Designing an antibody against elongation factor 1-beta

An arginine near the C-terminus of elongation factor 1-beta stood out in the site studied here, a long, positively charged side chain at the end of a strand rich in glycine and hydrophobic residues. The binder was an antibody Fv. All structures and binding effects described are computed estimates that only experiments could confirm.

Target sequence: MGEVAVQYKIMPDPDIEVNVDDLMNLLQNLDESLGKVHNVEKKPLAFGLMFIELHAVIEDAEGLIDKFEAEMSSIEGVGEIEVLGMGRLL

Starting design: VH: QVQLVQSGAEVKKPGASVKVSCKASGYNFKVYEMNWMRQAPGQGLEWMGWIIPVFGKTTYADKFQGRVTFTLDTSISTAYMELSRLRSDDTAVYYCARGRKIPKFTVFTFDIWGQGTLVTVSS VL: DVVMTQSPLSLPVTLGQPASISCRSSQSLLYSNGNNYLHWYLQKPGQSPQLLIYLASKRASGVPDRFSGSGSGTDFTLKISRVEAEDVGVYYCMQNLHVPDTFGQGTKLEIK

Computed backbone of the complex, before any changes:
């Protein structure tokens, strides 16, 4: 069975003072058992604020995408997570 | 309303190329796969491949590898399928279809289809 | 490639009677998660295909409950409990567990 590629937009939690570079490091080092993080980039938003774009590859199995998203959400300082796009890999 | 609208019918000679467009409306174009199928007259459906718009990554069925190219113009929410070195047996109705992951399940299905584009290849 | 074989290829049915369509795959479509990656599409005359059944037995949104799917592994069946005039068209089974995605050759359902 193949894998699913997902591009995420991750907003820092507006109610928590957090260093975006620290969030990027935590996201890059997530447990690979749920999915592989291929790329993490910070992007400008407005007024000096930043958000994170994250490229993940997740095994195409029931519930793994949901579990991966929950793992990201569990990181202190991670706010809203939006799927920018997804699709099957071989 | 969610829909896929394809370009009009084409008549081509053997050896030429054809480029079919598929314009999406009513949904976020980059979020979903775009698949291409074809159906020869009186025949069944044949899958040609897909493209993942957010990444631009393509997968082609082996039968079409080297002759087909999927491209995008995300600024106008449009996907393209180009088939080169046409032969008479490429005569078919070509369909684009959105590949959507069913929530909760790890499966993609073709939930929205374009109206089809007849491509006729004759001398 | 996975070969999908449908039978019958032509299915004349009297209105109000049941219909049954068989689909057999050359490789198992059962994945380790317990799901069968077998789907059914209907192409009504002059229209694009539309999804009827996904994962062998689950009805797509808006599909009447007279349609049901069953089977596992390599043998699958689509049933219509009482055929209506709007059910006329060509039925395709399709698998997407193994690349490339492949369709059956189609079953043309007609009212006799």
């Amino acid at each position: 069975m193949g894998e699913v590629a997902v591009q995420y937009k991750i907003m820092p939690d507006p109610d928590i003072e957090v260093n975006v570079d620290d969030l990027m490091n935590l996201l890059q080092n997530l447990d690979e058992s749920l999915g592989k993080v291929h790329n993490v980039e910070k992007k400008p938003l407005a007024f000096g604020l930043m958000f994170i774009e994250l490229h993940a590859v997740i095994e195409d199995a029931e519930g793994l995408i949901d579990k991966f998203e929950a793992e990201m959400s569990s990181i202190e300082g991670v706010g809203e997570i939006e799927v920018l796009g997804m699709g099957r890999l071989l | 309303q969610v829909q896929l609208v394809q370009s009009g019918a084409e008549v081509k000679k053997p050896g030429a190329s054809v480029k079919v467009s598929c314009k999406a409306s009513g949904y976020n174009f980059k979020v979903y796969e775009m698949n291409w199928m074809r159906q020869a007259p009186g025949q069944g459906l044949e899958w040609m491949g897909w493209i993942i718009p957010v990444f631009g990554k393509t997968t082609y069925a082996d039968k079409f590898q080297g002759r087909v190219t999927f491209t995008l113009d995300t600024s106008i929410s449009t996907a393209y399928m180009e088939l080169s070195r046409l032969r008479s047996d490429d005569t078919a109705v070509y369909y684009c279809a959105r590949g959507r992951k069913i929530p909760k399940f790890t499966v993609f299905t073709f939930d929205i289809w374009g109206q089809g584009t007849l491509v006729t290849v004759s001398s | 490639d996975v070969v999908m074989t449908q039978s019958p290829l032509s299915l004349p049915v009297t209105l109000g009677q049941p219909a049954s369509i068989s689909c057999r795959s050359s490789q198992s479509l059962l994945y380790s998660n317990g799901n069968n990656y077998l789907h059914w599409y209907l192409q009504k005359p002059g229209q694009s295909p539309q999804l009827l059944i996904y994962l062998a037995s689950k009805r797509a949104s808006g599909v009447p409950d007279r349609f049901s799917g069953s089977g596992s592994g390599t043998d699958f069946t689509l049933k219509i409990s009482r055929v209506e005039a709007e059910d006329v068209g060509v039925y395709y089974c399709m698998q997407n567990l193994h690349v490339p995605d492949t369709f059956g050759q189609g079953t043309k359902l007609e009212i006799k």

Antibody residues carry the prefix H: or L: for the heavy or light chain, and target residues have none. Numbering is sequential along each chain.

In the starting model, Arg88 formed salt bridges with H:Glu33 and L:Asp101, hydrogen-bonded to H:Asn35 and lay against H:Trp50. The second heavy-chain loop, CDR-H2, covered neighbouring strands, while CDR-H3 reached an acidic loop containing Asp60 and Glu62. Each variant was made from the running best, initially this design, and compared with it.

The first variant, with aspartate in place of H:Ile52, was expected to be a far weaker binder. Isoleucine had rested on Gly87, and with aspartate the complex could not be modelled reliably. Glycine leaves the backbone exposed to a close-fitting neighbour, and burying a carboxylate there probably cost too much hydration. The mutation was dropped.

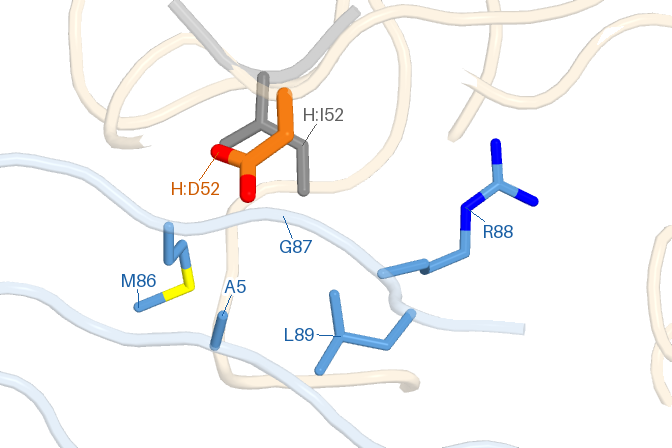
Aspartate (orange) in place of H:Ile52 (gray), overlaid on the earlier pose, with target residues Ala5 and Met86 to Leu89 in blue. Dashes in these pictures mark polar contacts in a single prediction; the description keeps to bonds found in a majority of the models.

Glutamate in place of H:Phe110, together with phenylalanine in place of L:Tyr31, gave a variant expected to bind far more weakly, and it was discarded. H:Phe110 in CDR-H3 had only grazed Arg88, while L:Tyr31 in CDR-L1 had lain against Met1. No dependable binding geometry emerged. Exchanging a ring for a charge may have disturbed the antibody's own packing, but the two effects could not be separated.

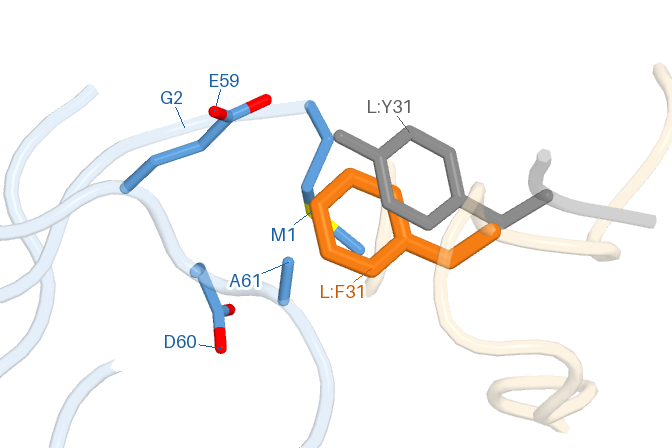
Phenylalanine in place of L:Tyr31, overlaid on the earlier pose, near target Met1, Gly2 and Glu59 to Ala61.

With tryptophan in place of H:Lys30, the antibody was expected to be a weaker binder, so lysine stayed. This CDR-H1 residue had made only glancing contact with Leu84 and Gly85, yet the variant's placement became uncertain. A flexible, charged side chain perhaps suited the interface rim better than a bulky indole.

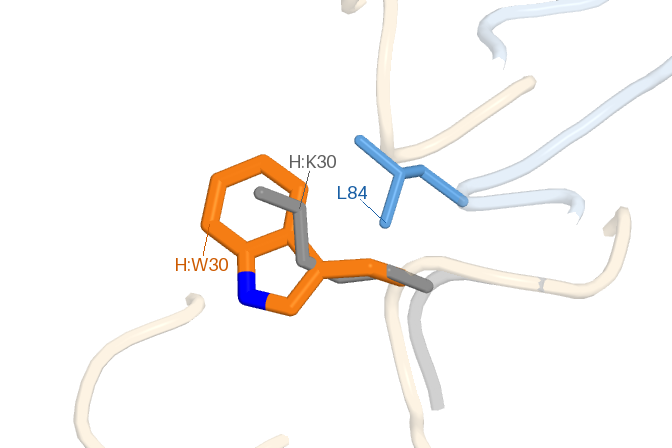
Tryptophan in place of H:Lys30, beside target Leu84.

Phenylalanine in place of L:Tyr37 left expected binding about the same and was not adopted. Either ring rested against Met1 from CDR-L1, suggesting that the hydroxyl added little in this design. Elsewhere, H:Val54 lost its contact with Leu84.

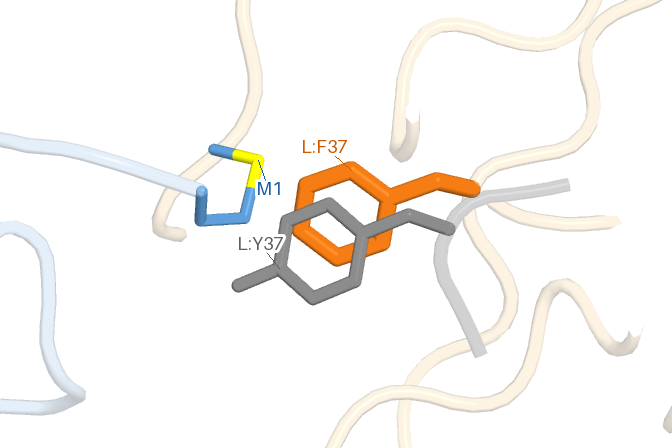
Phenylalanine in place of L:Tyr37, beside target Met1.

A variant combining asparagine in place of H:Ile52 with leucine in place of H:Thr106 was expected to be a much weaker binder and was set aside. Isoleucine had covered Gly87 and threonine had fitted against Asp60, Ala61 and Glu62; their replacements could not be located with confidence. Leucine may have crowded the acidic loop, although the aspartate result suggested that a polar residue at H:52 might alone have been costly.

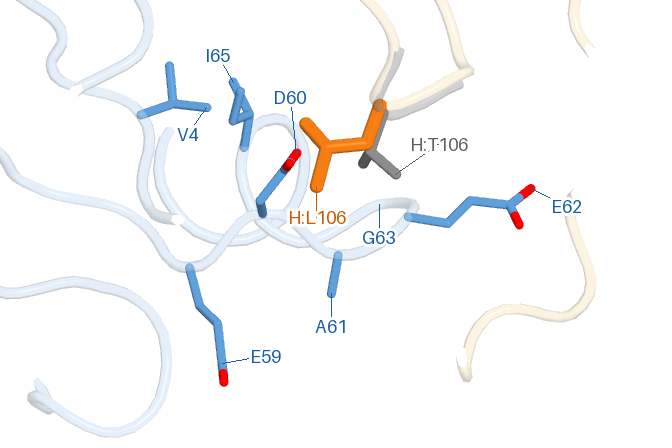
Leucine in place of H:Thr106, with target Val4, Glu59 to Gly63 and Ile65.

Glycine in place of H:Val107 was expected to make a stronger binder, and this variant became the running best. Valine had made no persistent target contact, whereas the glycine backbone hydrogen-bonded to Asp60. H:Lys101 also gained a salt bridge with Asp60, though L:Tyr31 lost its packing against Met1. Glycine permits backbone angles that branched valine resists, which plausibly let CDR-H3 settle against the acidic loop.

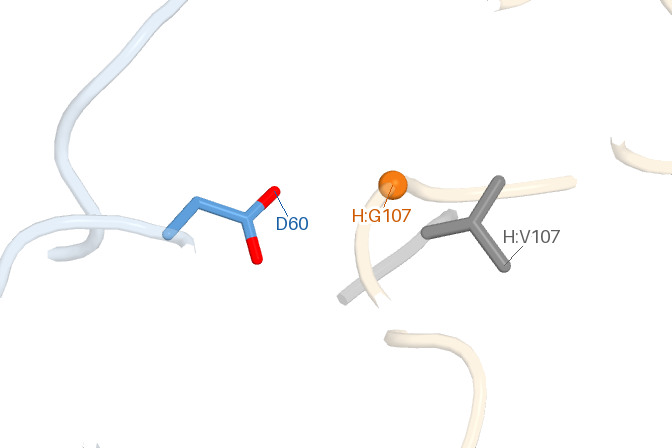
Glycine in place of H:Val107, beside target Asp60.

Next came leucine in place of H:Tyr32, which was expected to give a far weaker binder and was not kept. Both residues merely brushed Met86, so the contacts did not explain the loss. The aromatic ring may have supported CDR-H1, where the residues on either side bonded to the target's backbone.

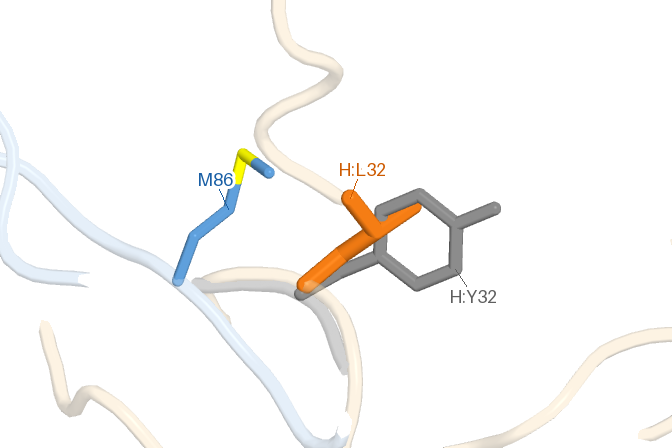
Leucine in place of H:Tyr32, beside target Met86.

The variant with lysine in place of H:Val31 was expected to be a stronger binder and took over as the running best. The main-chain hydrogen bond to the Met86 backbone persisted, and L:Tyr31 regained its contact with Met1. Lysine made no new contact itself, leaving the cause unclear, though a positive charge may have suited this generally acidic target.

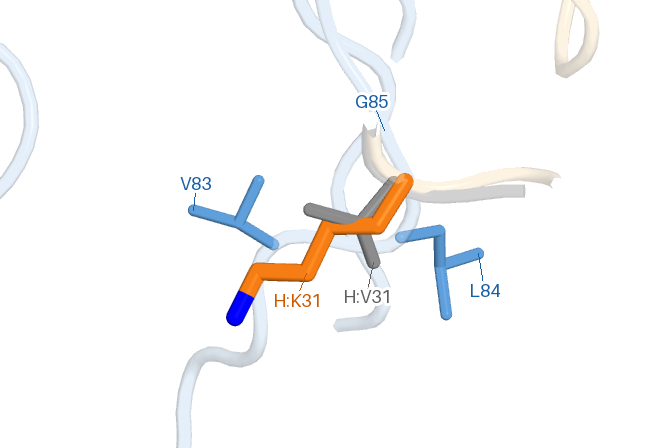
Lysine in place of H:Val31, near target Val83, Leu84 and Gly85.

Phenylalanine in place of H:Asn35 produced what was expected to be a far weaker binder, and asparagine was retained. Its small amide had hydrogen-bonded to Arg88, and the variant had no reliable docked arrangement. A phenyl ring could not replace that bond and probably intruded on the space the arginine needed.

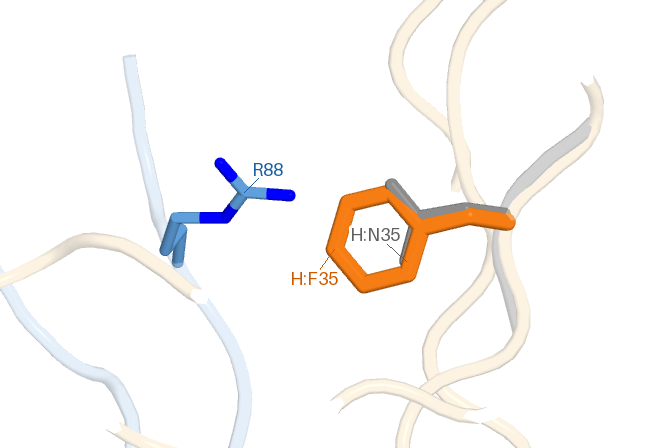
Phenylalanine in place of H:Asn35, overlaid on the earlier pose, beside target Arg88.

Tyrosine in place of H:Trp50 and histidine in place of H:Phe105 were together expected to yield a stronger binder, and both were carried forward. In CDR-H2, tyrosine preserved the packing against Arg88 and the hydrogen bond to its backbone, and also reached Leu90. In CDR-H3, histidine hydrogen-bonded to Glu62, where phenylalanine had simply rested. H:Thr106 gained packing against Glu62, while H:Lys104 lost a backbone hydrogen bond with Gly63. Either the extra hydrophobic contact or the polar partner for glutamate could have contributed.

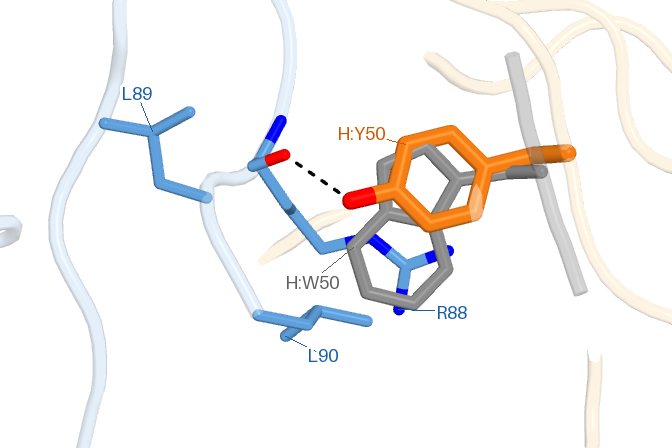
Tyrosine in place of H:Trp50, with target Arg88, Leu89 and Leu90.

With arginine in place of H:Glu33, a far weaker binder was expected, and the running best stood. Glutamate had lain against Gly87 and Arg88, engaging both the charge and the backbone of the latter. The variant could not be placed convincingly. Reversing the charge removed the salt bridge and presumably set two arginines against each other.

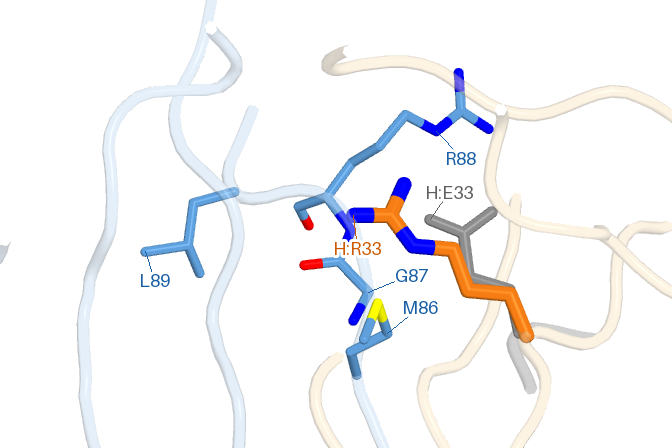
Arginine in place of H:Glu33, overlaid on the earlier pose, with target Met86 to Leu89.

Asparagine in place of H:His105 made no appreciable difference to expected binding, so histidine remained. The hydrogen bond to Glu62 gave way to slight contact with Asp60 and Glu62, while L:Tyr37 gained a hydrogen bond to Asp60. Either the new bond compensated, or the histidine bond had been worth little.

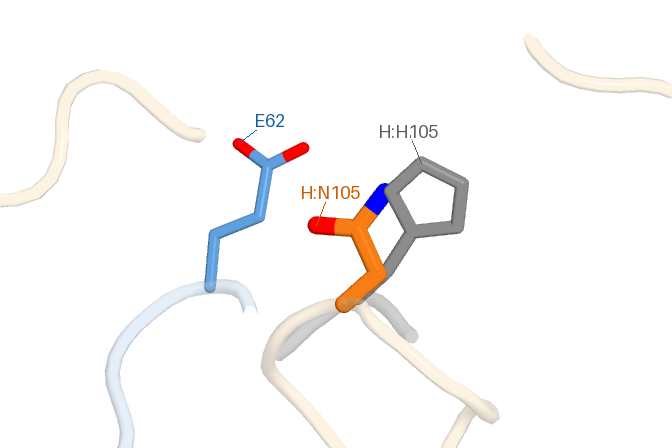
Asparagine in place of H:His105, beside target Glu62.

Another variant paired tyrosine in place of H:Glu33 with leucine in place of H:Phe55. It was expected to be a much weaker binder and was abandoned. No trustworthy complex was obtained. Tyrosine lacked the charge that had paired with Arg88, and leucine offered less flat surface than the ring that had spanned Ala5, Val6, Gln7 and His55. Either loss might have been responsible.

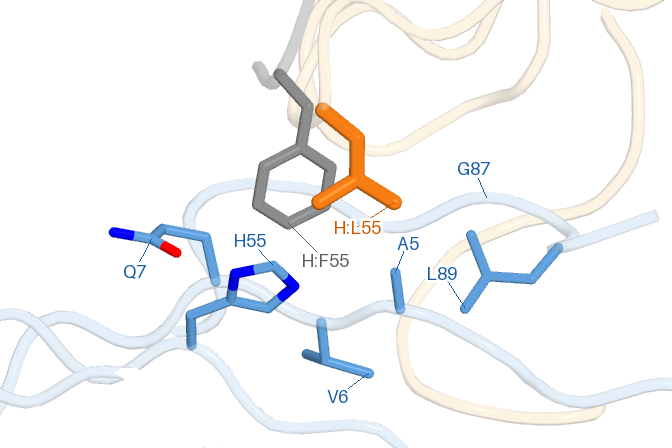
Leucine in place of H:Phe55, overlaid on the earlier pose, with target Ala5 to Gln7, His55, Gly87 and Leu89.

Asparagine in place of H:Phe108 was expected to weaken binding greatly and was rejected. The CDR-H3 ring had nestled against Val4, Gly87 and Arg88, and without it the antibody's position was uncertain. A small polar amide was probably unable to fill that space or shield it from water.

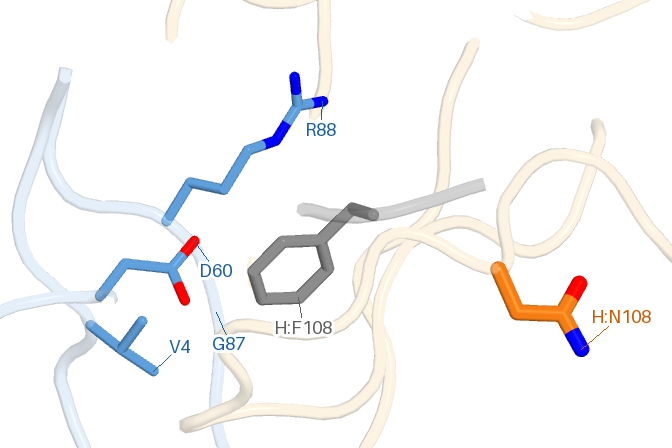
Asparagine in place of H:Phe108, overlaid on the earlier pose, with target Val4, Asp60, Gly87 and Arg88.

Isoleucine in place of H:Pro53 came with asparagine in place of L:Tyr31. This variant was expected to be a stronger binder and became the running best. Neither residue at H:53 held a lasting target contact, and L:31 only skimmed Met1 before and after. The contacts therefore offered no explanation, although either mutation might have subtly reshaped its loop.

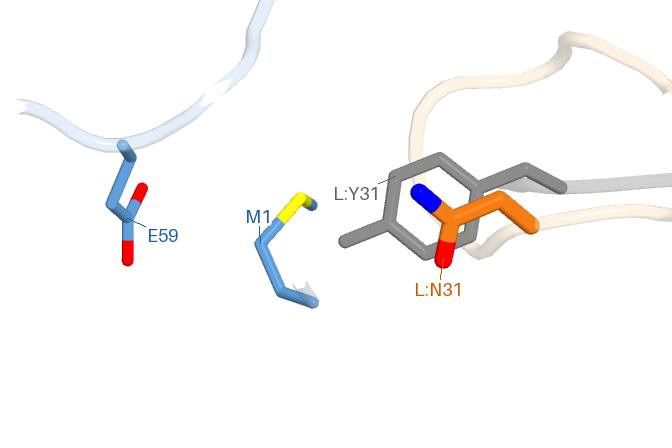
Asparagine in place of L:Tyr31, near target Met1 and Glu59.

Arginine in place of H:Lys31, combined with tryptophan in place of H:Tyr50, was expected to give a weaker binder, and neither was kept. Arginine preserved the contacts with Gly85 and Met86 and added one with Val83. Tryptophan still held Arg88 but lost Leu90. This was consistent with a benefit from tyrosine at H:50, although a cost from arginine could not be excluded.

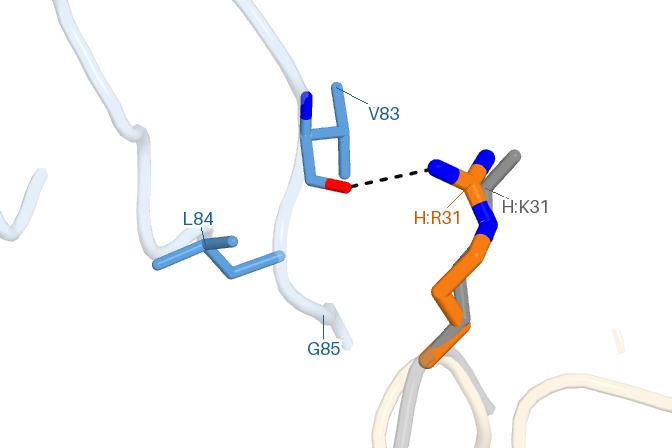
Arginine in place of H:Lys31, near target Val83, Leu84 and Gly85.

The best design overall thus differed from the start by carrying H:Lys31, H:Tyr50, H:Ile53, H:His105, H:Gly107 and L:Asn31. It was expected to be a far stronger binder than the starting antibody, and its interface was modelled with confidence.

Final design: VH: QVQLVQSGAEVKKPGASVKVSCKASGYNFKKYEMNWMRQAPGQGLEWMGYIIIVFGKTTYADKFQGRVTFTLDTSISTAYMELSRLRSDDTAVYYCARGRKIPKHTGFTFDIWGQGTLVTVSS VL: DVVMTQSPLSLPVTLGQPASISCRSSQSLLNSNGNNYLHWYLQKPGQSPQLLIYLASKRASGVPDRFSGSGSGTDFTLKISRVEAEDVGVYYCMQNLHVPDTFGQGTKLEIK

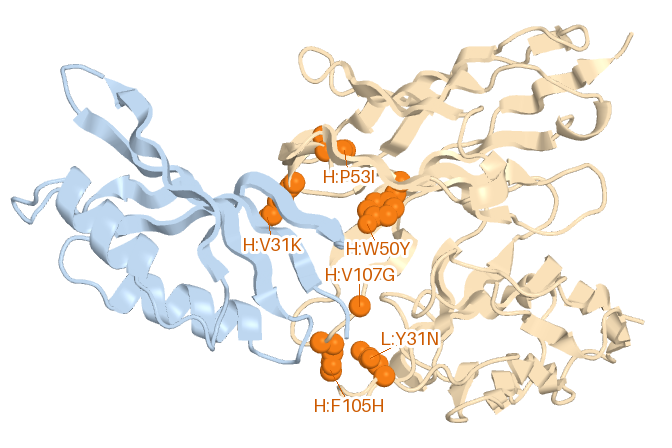
The whole final complex, with the target pale blue, the antibody pale orange and side chains that differ from the start as orange spheres.

The predictions favored a binder that enclosed Arg88, with negative charges at H:33 and L:101, a small hydrogen-bonding amide at H:35, and aromatic rings at H:50 and H:108. On the adjacent strands they favored hydrophobic cover from H:Ile52, H:Val54 and H:Phe55, along with lysine at H:31, whose backbone paired with Met86. At the acidic loop, the preferred design met Asp60 with the backbone of H:Gly107 and the charge of H:Lys101, kept the compact H:Thr106, and accepted histidine or asparagine at H:105.

The predictions argued against a positive charge at H:33, bulk at H:35, an acid at H:52 and a small polar residue at H:108. They also disfavored tryptophan at H:30 and leucine at H:32, positions whose slight contact with the target understated their sensitivity to mutation.